# Reshaping a minibinder against a MarR family regulator

A proline sits at the start of a helix in the middle of this binding site, with aromatic side chains on one flank and an arginine-bearing loop on the other. The target is a MarR family DNA-binding transcriptional regulator from Papillibacter cinnamivorans, and the binder was a 66-residue minibinder.

Target sequence: MQFSYLTNMEEKRMIEGVCEKRRPEEEPMSMLAAQVAHLLFHRMFAAAGATGVYPGQFVLLQHLSDTPGLSQKELGEKMHIRPSTITVLLRRMEKAELIERRRDENNQRIIRVYMTKKSEDVFLRVMQVTKEIETAMLLDFSQGERHQFREYLQRARSNLASGQEPFENGPDGPIPCHSRKGNHTC

Starting binder: MEFPKSFEELISQLSKKLKEFEENPGADPKEFEPLAWLFFMYLKFFPELFDSEKVRELNERVFAQF

Backbone model:
């Protein structure tokens, strides 16, 4: 009985001894991911700001880069803003020489919007800096490591996106704000 | 800028900065630009956020400053 007790204490010390030789506890991967995202956004925002373009102007330029000659109405719809808001934004951007407006050849009531040489250069500069930031993040990664890292990030994103749909393949979608069968409150 | 801990904190901080800017039209937009960049990135990643009237109204206010 006494010897069994001492043996148990020695076994505990052996377990604690193994823990004492282990490396320091690693930072959680979720914290690392958040830190990486923060550092990326900080560098991207600083670089975009250095071009002199404002955030809202850049959003509009992205739409025009994807689809040249969008109408003023189509831009307002894609950007989820009222006609008065898009009108003021376009006037400011035209004064800054970032866009040109032209009446449509077939319907003079339609105003179509185009990037200028100036805004094309600004947009390309922002895209180039984004690539440079990614290259810096991946410094000393082999091509195999970059491929694997991309696959891991995609898988992690997919796993997290699946957890946000509580009624996938379930009954009739989101539960209404009022109770379900009397036991649920909002 | 301190990085918001959630989308709710982001729109709270952005709304507060926008109110200060709207009450002082000569104010420098540099103070809220990082929050506006982050807000637009959230909307690009999660377009369903536009289902919220609060988000749509904030979107209008952000664009009105530029």
């Amino acid at each position: 009985m006494q010897f069994s007790y001492l043996t148990n204490m020695e076994e505990k010390r052996m377990i604690e001894g193994v823990c004492e030789k282990r490396r320091p506890e690693e930072e959680p991967m979720s914290m690392l991911a958040a830190q990486v995202a923060h550092l990326l956004f900080h560098r991207m925002f600083a670089a975009a700001g250095a071009t002199g373009v404002y955030p809202g102007q850049f959003v509009l330029l992205q739409h025009l880069s994807d689809t040249p000659g969008l109408s003023q109405k189509e831009l307002g719809e894609k950007m989820h803003i009222r006609p008065s808001t898009i009108t003021v934004l376009l006037r400011r951007m035209e004064k800054a020489e970032l866009i040109e407006r032209r009446r449509d050849e077939n319907n003079q009531r339609i105003i179509r919007v185009y990037m200028t040489k100036k805004s094309e250069d600004v947009f390309l500069r922002v895209m180039q800096v984004t690539k440079e930031i990614e290259t810096a993040m991946l410094l000393d990664f082999s091509q195999g490591e970059r491929h694997q890292f991309r696959e891991y990030l995609q898988r992690a994103r997919s796993n997290l996106a699946s957890g946000q749909e509580p009624f996938e393949n379930g009954p009739d979608g989101p539960i209404p704000c009022h109770s379900r069968k009397g036991n649920h409150t909002c | 800028m301190e990085f918001p801990k959630s989308f709710e904190e982001l729109i709270s901080q952005l709304s507060k900065k926008l109110k200060e800017f709207e009450e002082n039209p000569g104010a420098d937009p540099k103070e809220f630009e990082p929050l506006a960049w982050l807000f637009f990135m959230y909307l690009k990643f999660f377009p369903e956020l536009f289902d919220s009237e609060k988000v749509r109204e904030l979107n209008e206010r952000v664009f009105a400053q530029f």

All structures and binding outcomes here were computed, and none was measured at the bench. Each variant was built on, and compared with, the best design so far, called the reference. Replacements were always in the binder.

## Phenylalanine 40 to methionine, phenylalanine 66 to leucine

The binder's Phe40, in helix 2, lay against target Pro55, Gly56 and Val59. Its terminal Phe66 rested on target Tyr54 and Pro55, with a backbone hydrogen bond to Arg92. With methionine and leucine in these places, predicted affinity turned out lower.

The binder shifted, and Met40 kept only target Val59. Leu66 touched target Tyr54, Gly56, Gln57, Leu89 and Arg92 but lost the hydrogen bond. Both had left the proline, which may have been the cost.

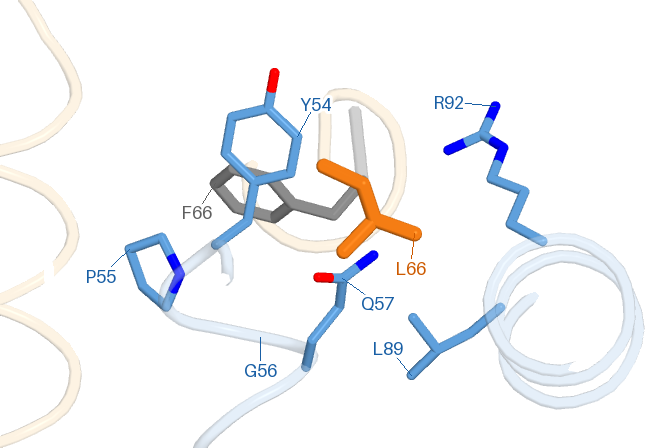
Phenylalanine 66 to leucine near target Tyr54, Pro55 and Arg92, with the old side chain gray, the new one orange and target residues blue. These views use one predicted model apiece and draw its polar contacts as dashes; some don't hold up in repeat predictions, and the text doesn't count them.

## Phenylalanine 40 to tryptophan, methionine 41 to leucine

This variant enlarged the ring at 40 and replaced neighboring Met41, which touched target Phe41 and Phe45. Relative to the reference, the modelled interaction became much weaker.

Trp40 kept the same partners, while Leu41 no longer reached target Phe45. An oversized ring or the shorter leucine could have been responsible.

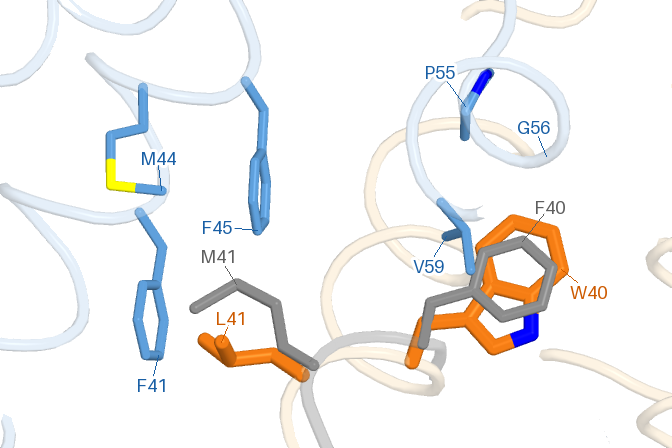
Phenylalanine 40 to tryptophan and methionine 41 to leucine, with target Phe41, Phe45, Pro55 and Val59.

## Glutamate 60 to methionine, phenylalanine 66 to methionine

The binder's Glu60, in helix 4, touched target Ile81, formed a salt bridge with Arg82, and hydrogen-bonded to Thr85 and the Arg82 backbone. Methionine both here and at the terminus was expected to weaken binding.

Met66 preserved the phenylalanine's contacts, but Met60 made no polar bonds, and in the shifted pose binder Ala64 lost its bond to target Arg92. I suspect a hydrophobic side chain at 60 left the loop's polar groups unsatisfied.

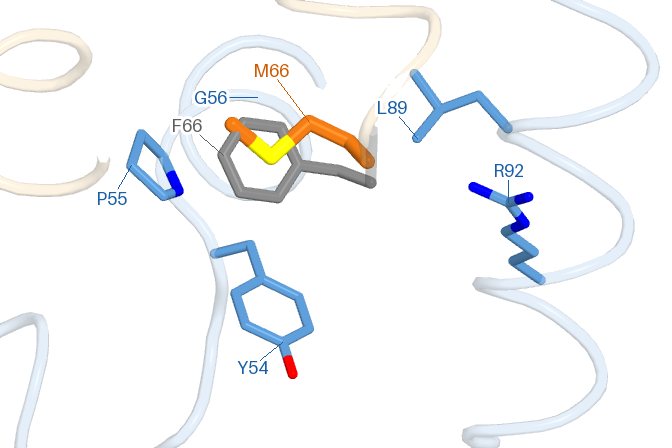
Phenylalanine 66 to methionine beside target Tyr54, Pro55 and Arg92.

## Alanine 36 to lysine, alanine 64 to leucine

The binder's Ala36 touched target Pro55, and Ala64 offered its backbone to target Arg92. Computed affinity with lysine and leucine there was essentially unchanged.

The binder moved, with Lys36 still on the proline. Leu64 traded the hydrogen bond for contact with target Thr85 and Val88, perhaps an even exchange.

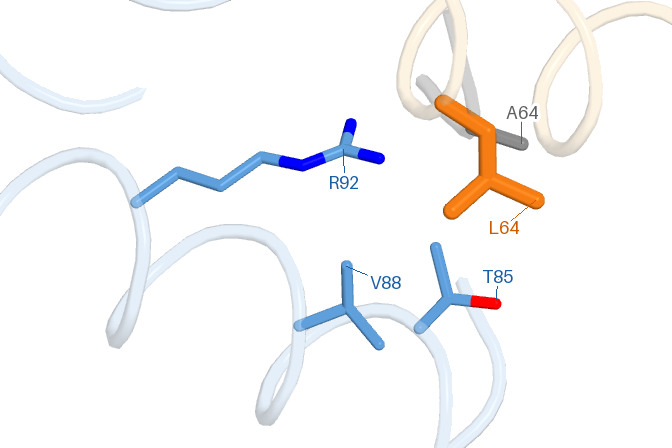
Alanine 64 to leucine near target Thr85, Val88 and Arg92.

## Phenylalanine 50 to leucine, glutamate 60 to glutamine

Binder Phe50, in helix 3, leaned on target His80, and Glu60 supplied the charge facing target Arg82. Leucine and glutamine made the predicted interaction neither stronger nor weaker.

Despite a shift, Leu50 still met the histidine, and Gln60 kept the hydrogen bonds to target Thr85 and the Arg82 backbone. The salt bridge appeared dispensable.

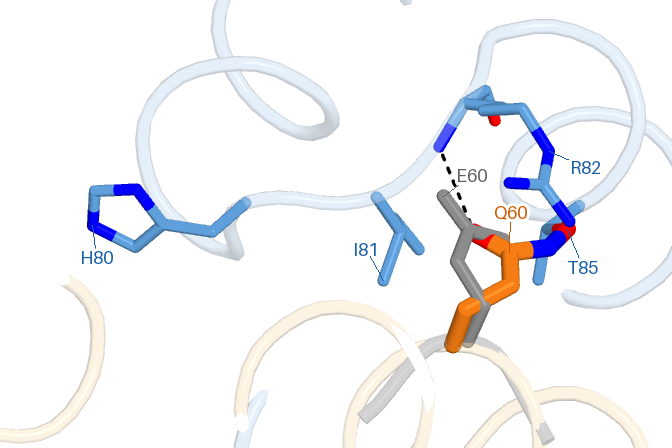
Glutamate 60 to glutamine beside target Arg82 and Thr85.

## Phenylalanine 45 to histidine, glutamate 60 to histidine

The binder's own Phe45 only grazed target Phe41. Histidine there and in place of Glu60, at the arginine loop, was expected to leave binding about as it was.

The pose changed, and His45 made no lasting contact. His60 lost the salt bridge and the bond to target Thr85 but kept the one to the Arg82 backbone, which may have been enough.

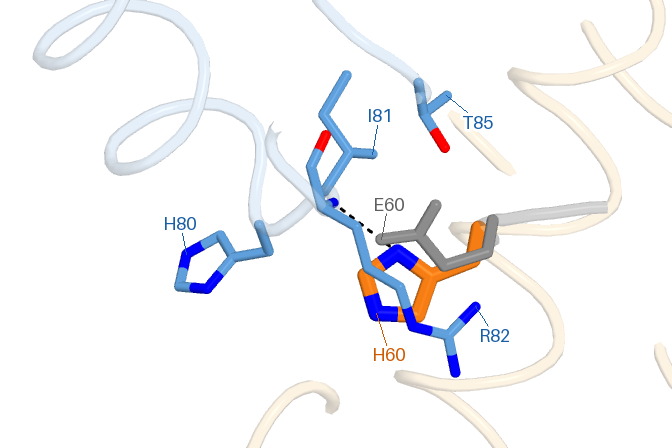
Glutamate 60 to histidine beside target Ile81, Arg82 and Thr85.

## Phenylalanine 40 to lysine, glutamate 60 to aspartate

Here a charged side chain replaced the ring over target Pro55 and Gly56, and the acid facing target Arg82 was shortened. Predicted affinity came out far lower.

The binder shifted and Lys40 retained only target Val59, whereas Asp60 preserved the glutamate's polar bonds. The likelier cause was the lysine, a poor cover for a nonpolar patch.

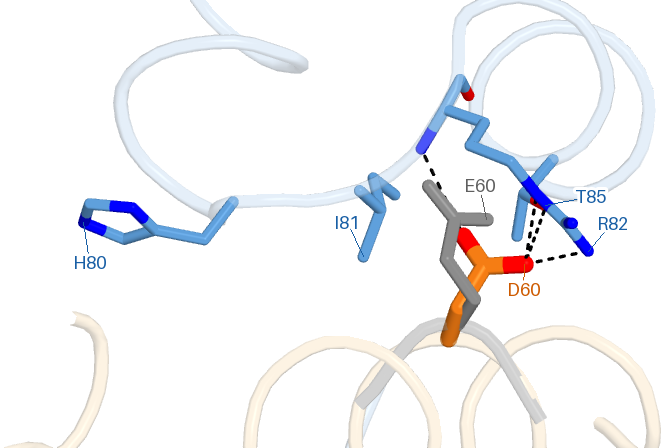
Glutamate 60 to aspartate beside target Arg82 and Thr85.

## Glutamate 60 to aspartate, phenylalanine 66 to glutamine

The same shortening at the arginine loop was paired with glutamine in place of the terminal ring on target Tyr54 and Pro55. Against the reference, the modelled interaction grew stronger, and both replacements were carried forward.

Asp60 again bonded to target Arg82 and Thr85. In a shifted pose, Gln66 hydrogen-bonded to the backbone of target Gly56, and through its own backbone to Gln57. Backbone groups at a helix start often lack partners, so an amide plausibly suited this spot. The result also pointed to Lys40 as the previous variant's problem.

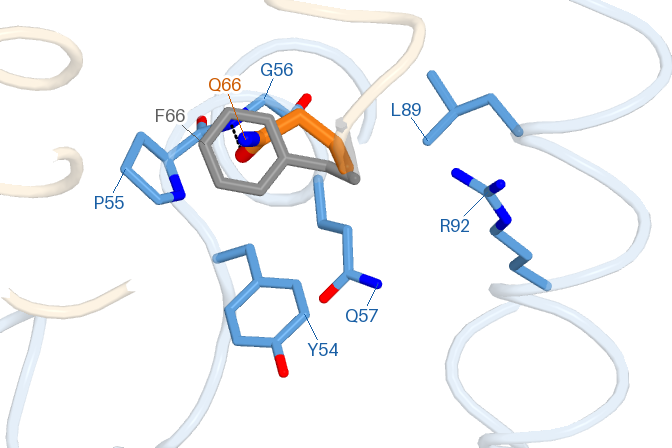
Phenylalanine 66 to glutamine near target Gly56, Gln57 and Arg92.

## Phenylalanine 45 to glycine, aspartate 60 to asparagine

Binder Phe45 now had no persistent target contact, while Asp60 held the salt bridge to target Arg82. Glycine and asparagine were expected to leave binding much the same.

Gly45 stayed clear of the target, and Asn60 kept the hydrogen bonds. Binder Glu57 picked up a salt bridge to target Arg82, possibly compensating for the lost charge.

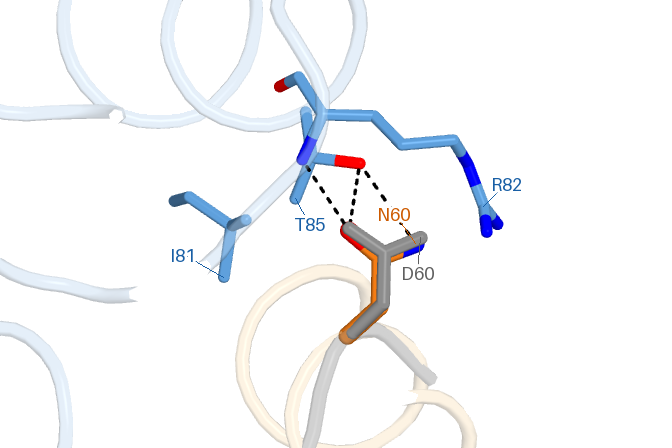
Aspartate 60 to asparagine beside target Ile81, Arg82 and Thr85.

## Aspartate 60 to asparagine, glutamine 66 to valine

Asparagine at the arginine loop was next combined with valine in place of Gln66, which bonded to target Gly56 and Gln57. Computed affinity turned out lower.

The binder moved, Asn60 behaved as before, and Val66 merely brushed target Arg92. Since asparagine had just been tolerated, losing the glutamine was the probable cause.

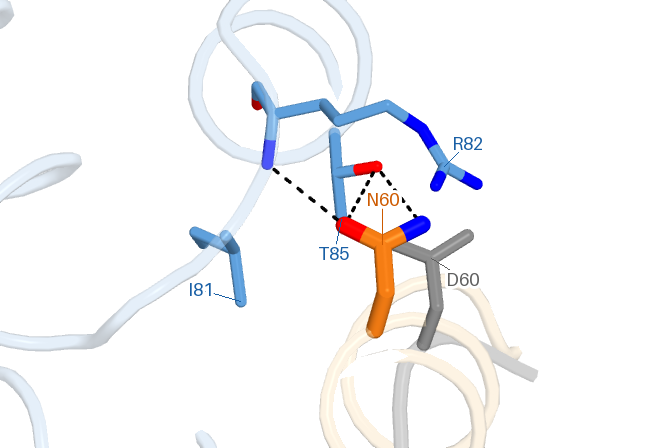
Aspartate 60 to asparagine, with target Arg82 and Thr85.

## Aspartate 60 to tryptophan, glutamine 66 to histidine

Rings replaced the binder's polar links to target Arg82 and Thr85 on one side and Gly56 on the other. This made the predicted interaction much weaker than the reference's.

His66 still bonded to the backbone of target Gly56. Trp60 lay against target Ile81 and Arg82 without polar bonds, as methionine had, making it the stronger suspect.

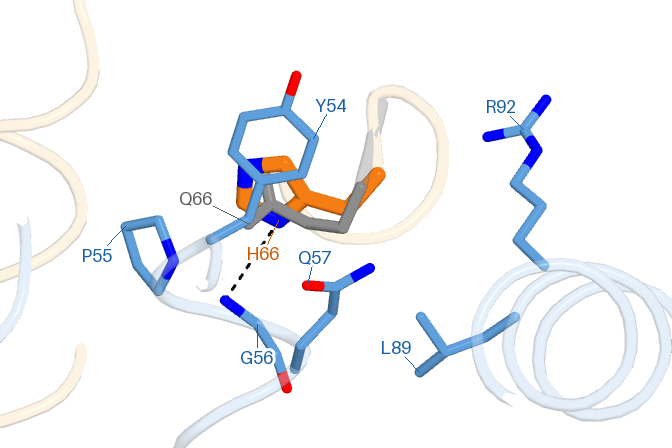
Glutamine 66 to histidine near target Tyr54, Pro55 and Gly56.

## Phenylalanine 21 to alanine, glutamate 33 to asparagine

Binder Phe21, in helix 1, made no regular target contact, and Glu33, in helix 2, only skimmed target Tyr54 and Pro55 in this reference. Alanine and asparagine were expected to improve binding, and this variant became the reference.

Ala21 remained off the interface, while Asn33 settled on the proline. Binder Pro29 gained target Tyr54, Trp37 gained Val53, and Glu57 paired with Arg82. A smaller, neutral residue at 33 may have seated the helix better, but neither replacement was tested alone.

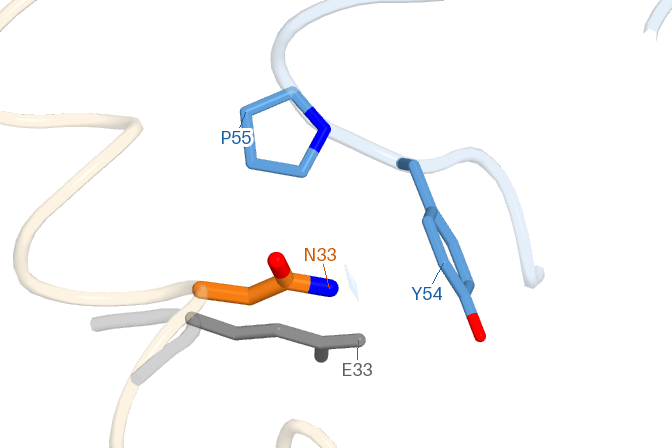
Glutamate 33 to asparagine beside target Tyr54 and Pro55.

## Proline 34 to glutamine, tryptophan 37 to leucine

Binder Pro34 hardly reached target Phe45, while Trp37 spread across target Phe45, Ala48, Val53, Pro55 and Phe58. Predicted affinity after the change to glutamine and leucine was about the same.

Leu37 kept only target Phe45 and Pro55. In the shifted pose, binder Gln34 and Met1 also met that phenylalanine, perhaps offsetting the smaller footprint.

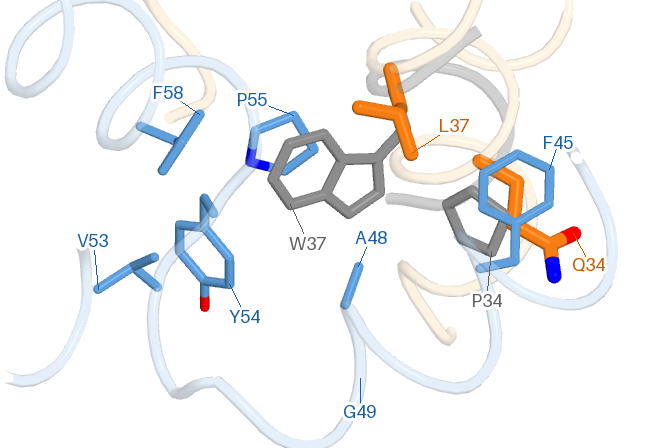
Tryptophan 37 to leucine and proline 34 to glutamine, with target Phe45, Pro55 and Phe58.

## Phenylalanine 63 to asparagine, glutamine 66 to methionine

Binder Phe63, in helix 4, nestled among target Gly56, Val59, Met79, Ile81 and Leu89, and Gln66 bonded to the Gly56 backbone. Asparagine and methionine left the modelled interaction far weaker than in the reference.

The binder shifted, Asn63 touched only target Ile81, and Met66 lay on Tyr54 and Pro55 without the hydrogen bond. Emptying a hydrophobic pocket was probably costly, though the glutamine's loss may have contributed.

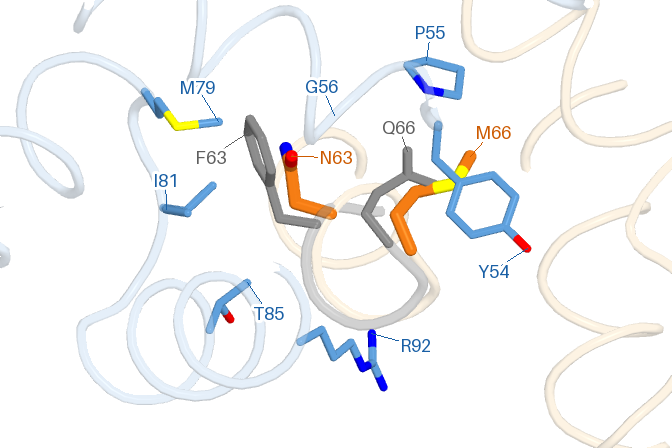
Phenylalanine 63 to asparagine and glutamine 66 to methionine, with target Pro55, Gly56, Met79 and Ile81.

## Phenylalanine 40 to tryptophan, lysine 44 to tyrosine

Tryptophan again replaced the ring on target Pro55, Gly56 and Val59, and tyrosine replaced binder Lys44, which lightly touched target Gln62. The pair was expected to weaken binding.

Trp40 kept those partners, and Tyr44 found no stable one. The pose shifted, and binder Ala36, Trp37 and Met41 each lost contact with part of the site, suggesting that the larger ring displaced helix 2.

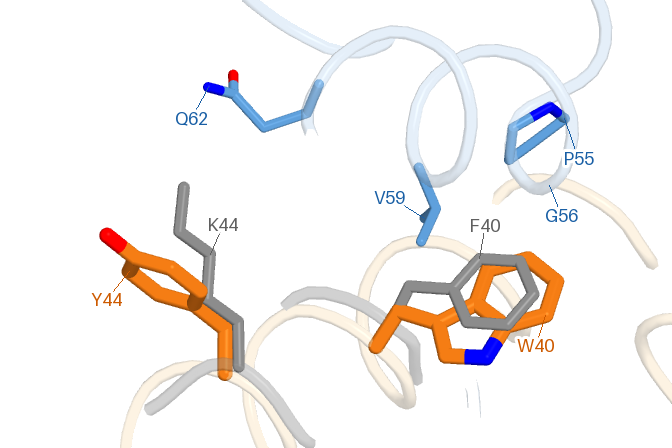
Phenylalanine 40 to tryptophan and lysine 44 to tyrosine, with target Pro55, Gly56, Val59 and Gln62.

## The resulting design

The best design combined phenylalanine 21 to alanine, glutamate 33 to asparagine, glutamate 60 to aspartate and phenylalanine 66 to glutamine. It was predicted to bind far better than the starting binder, with a confidently modelled interface.

Final binder: MEFPKSFEELISQLSKKLKEAEENPGADPKEFNPLAWLFFMYLKFFPELFDSEKVRELNDRVFAQQ

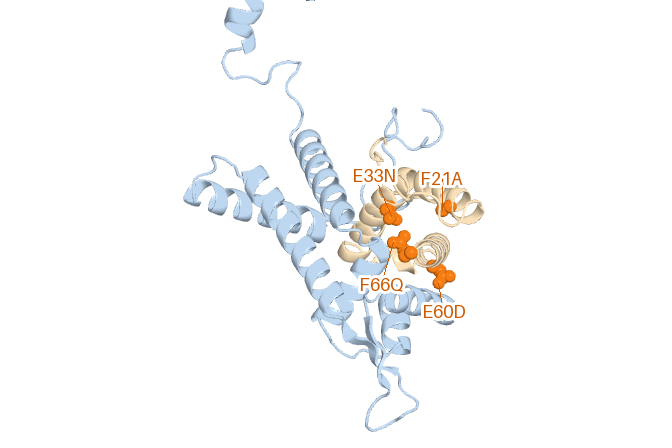
The final complex, with the target pale blue, the binder pale orange and side chains that differ from the start as orange spheres.

## What this target wants

The predictions favored a hydrophobic center, with binder Phe40 over target Pro55, Gly56 and Val59, Phe63 in the pocket by target Met79, Ile81 and Leu89, and Met41 against target Phe41 and Phe45. Binder Trp37 covered a broad patch, although leucine was tolerated there alongside Gln34.

Around that center they favored polar side chains. Position 60 suited a compact hydrogen-bonding residue directed at the backbone of target Arg82, with charge optional. Position 66 suited glutamine at target Gly56, and asparagine at 33 did well together with alanine at 21. Binder positions 36, 45, 50 and 64 accepted the replacements tried.

The choices to avoid, each seen only in paired replacements, were methionine, lysine or tryptophan at 40, hydrophobic side chains at 60, asparagine at 63, and a nonpolar substitute for Gln66.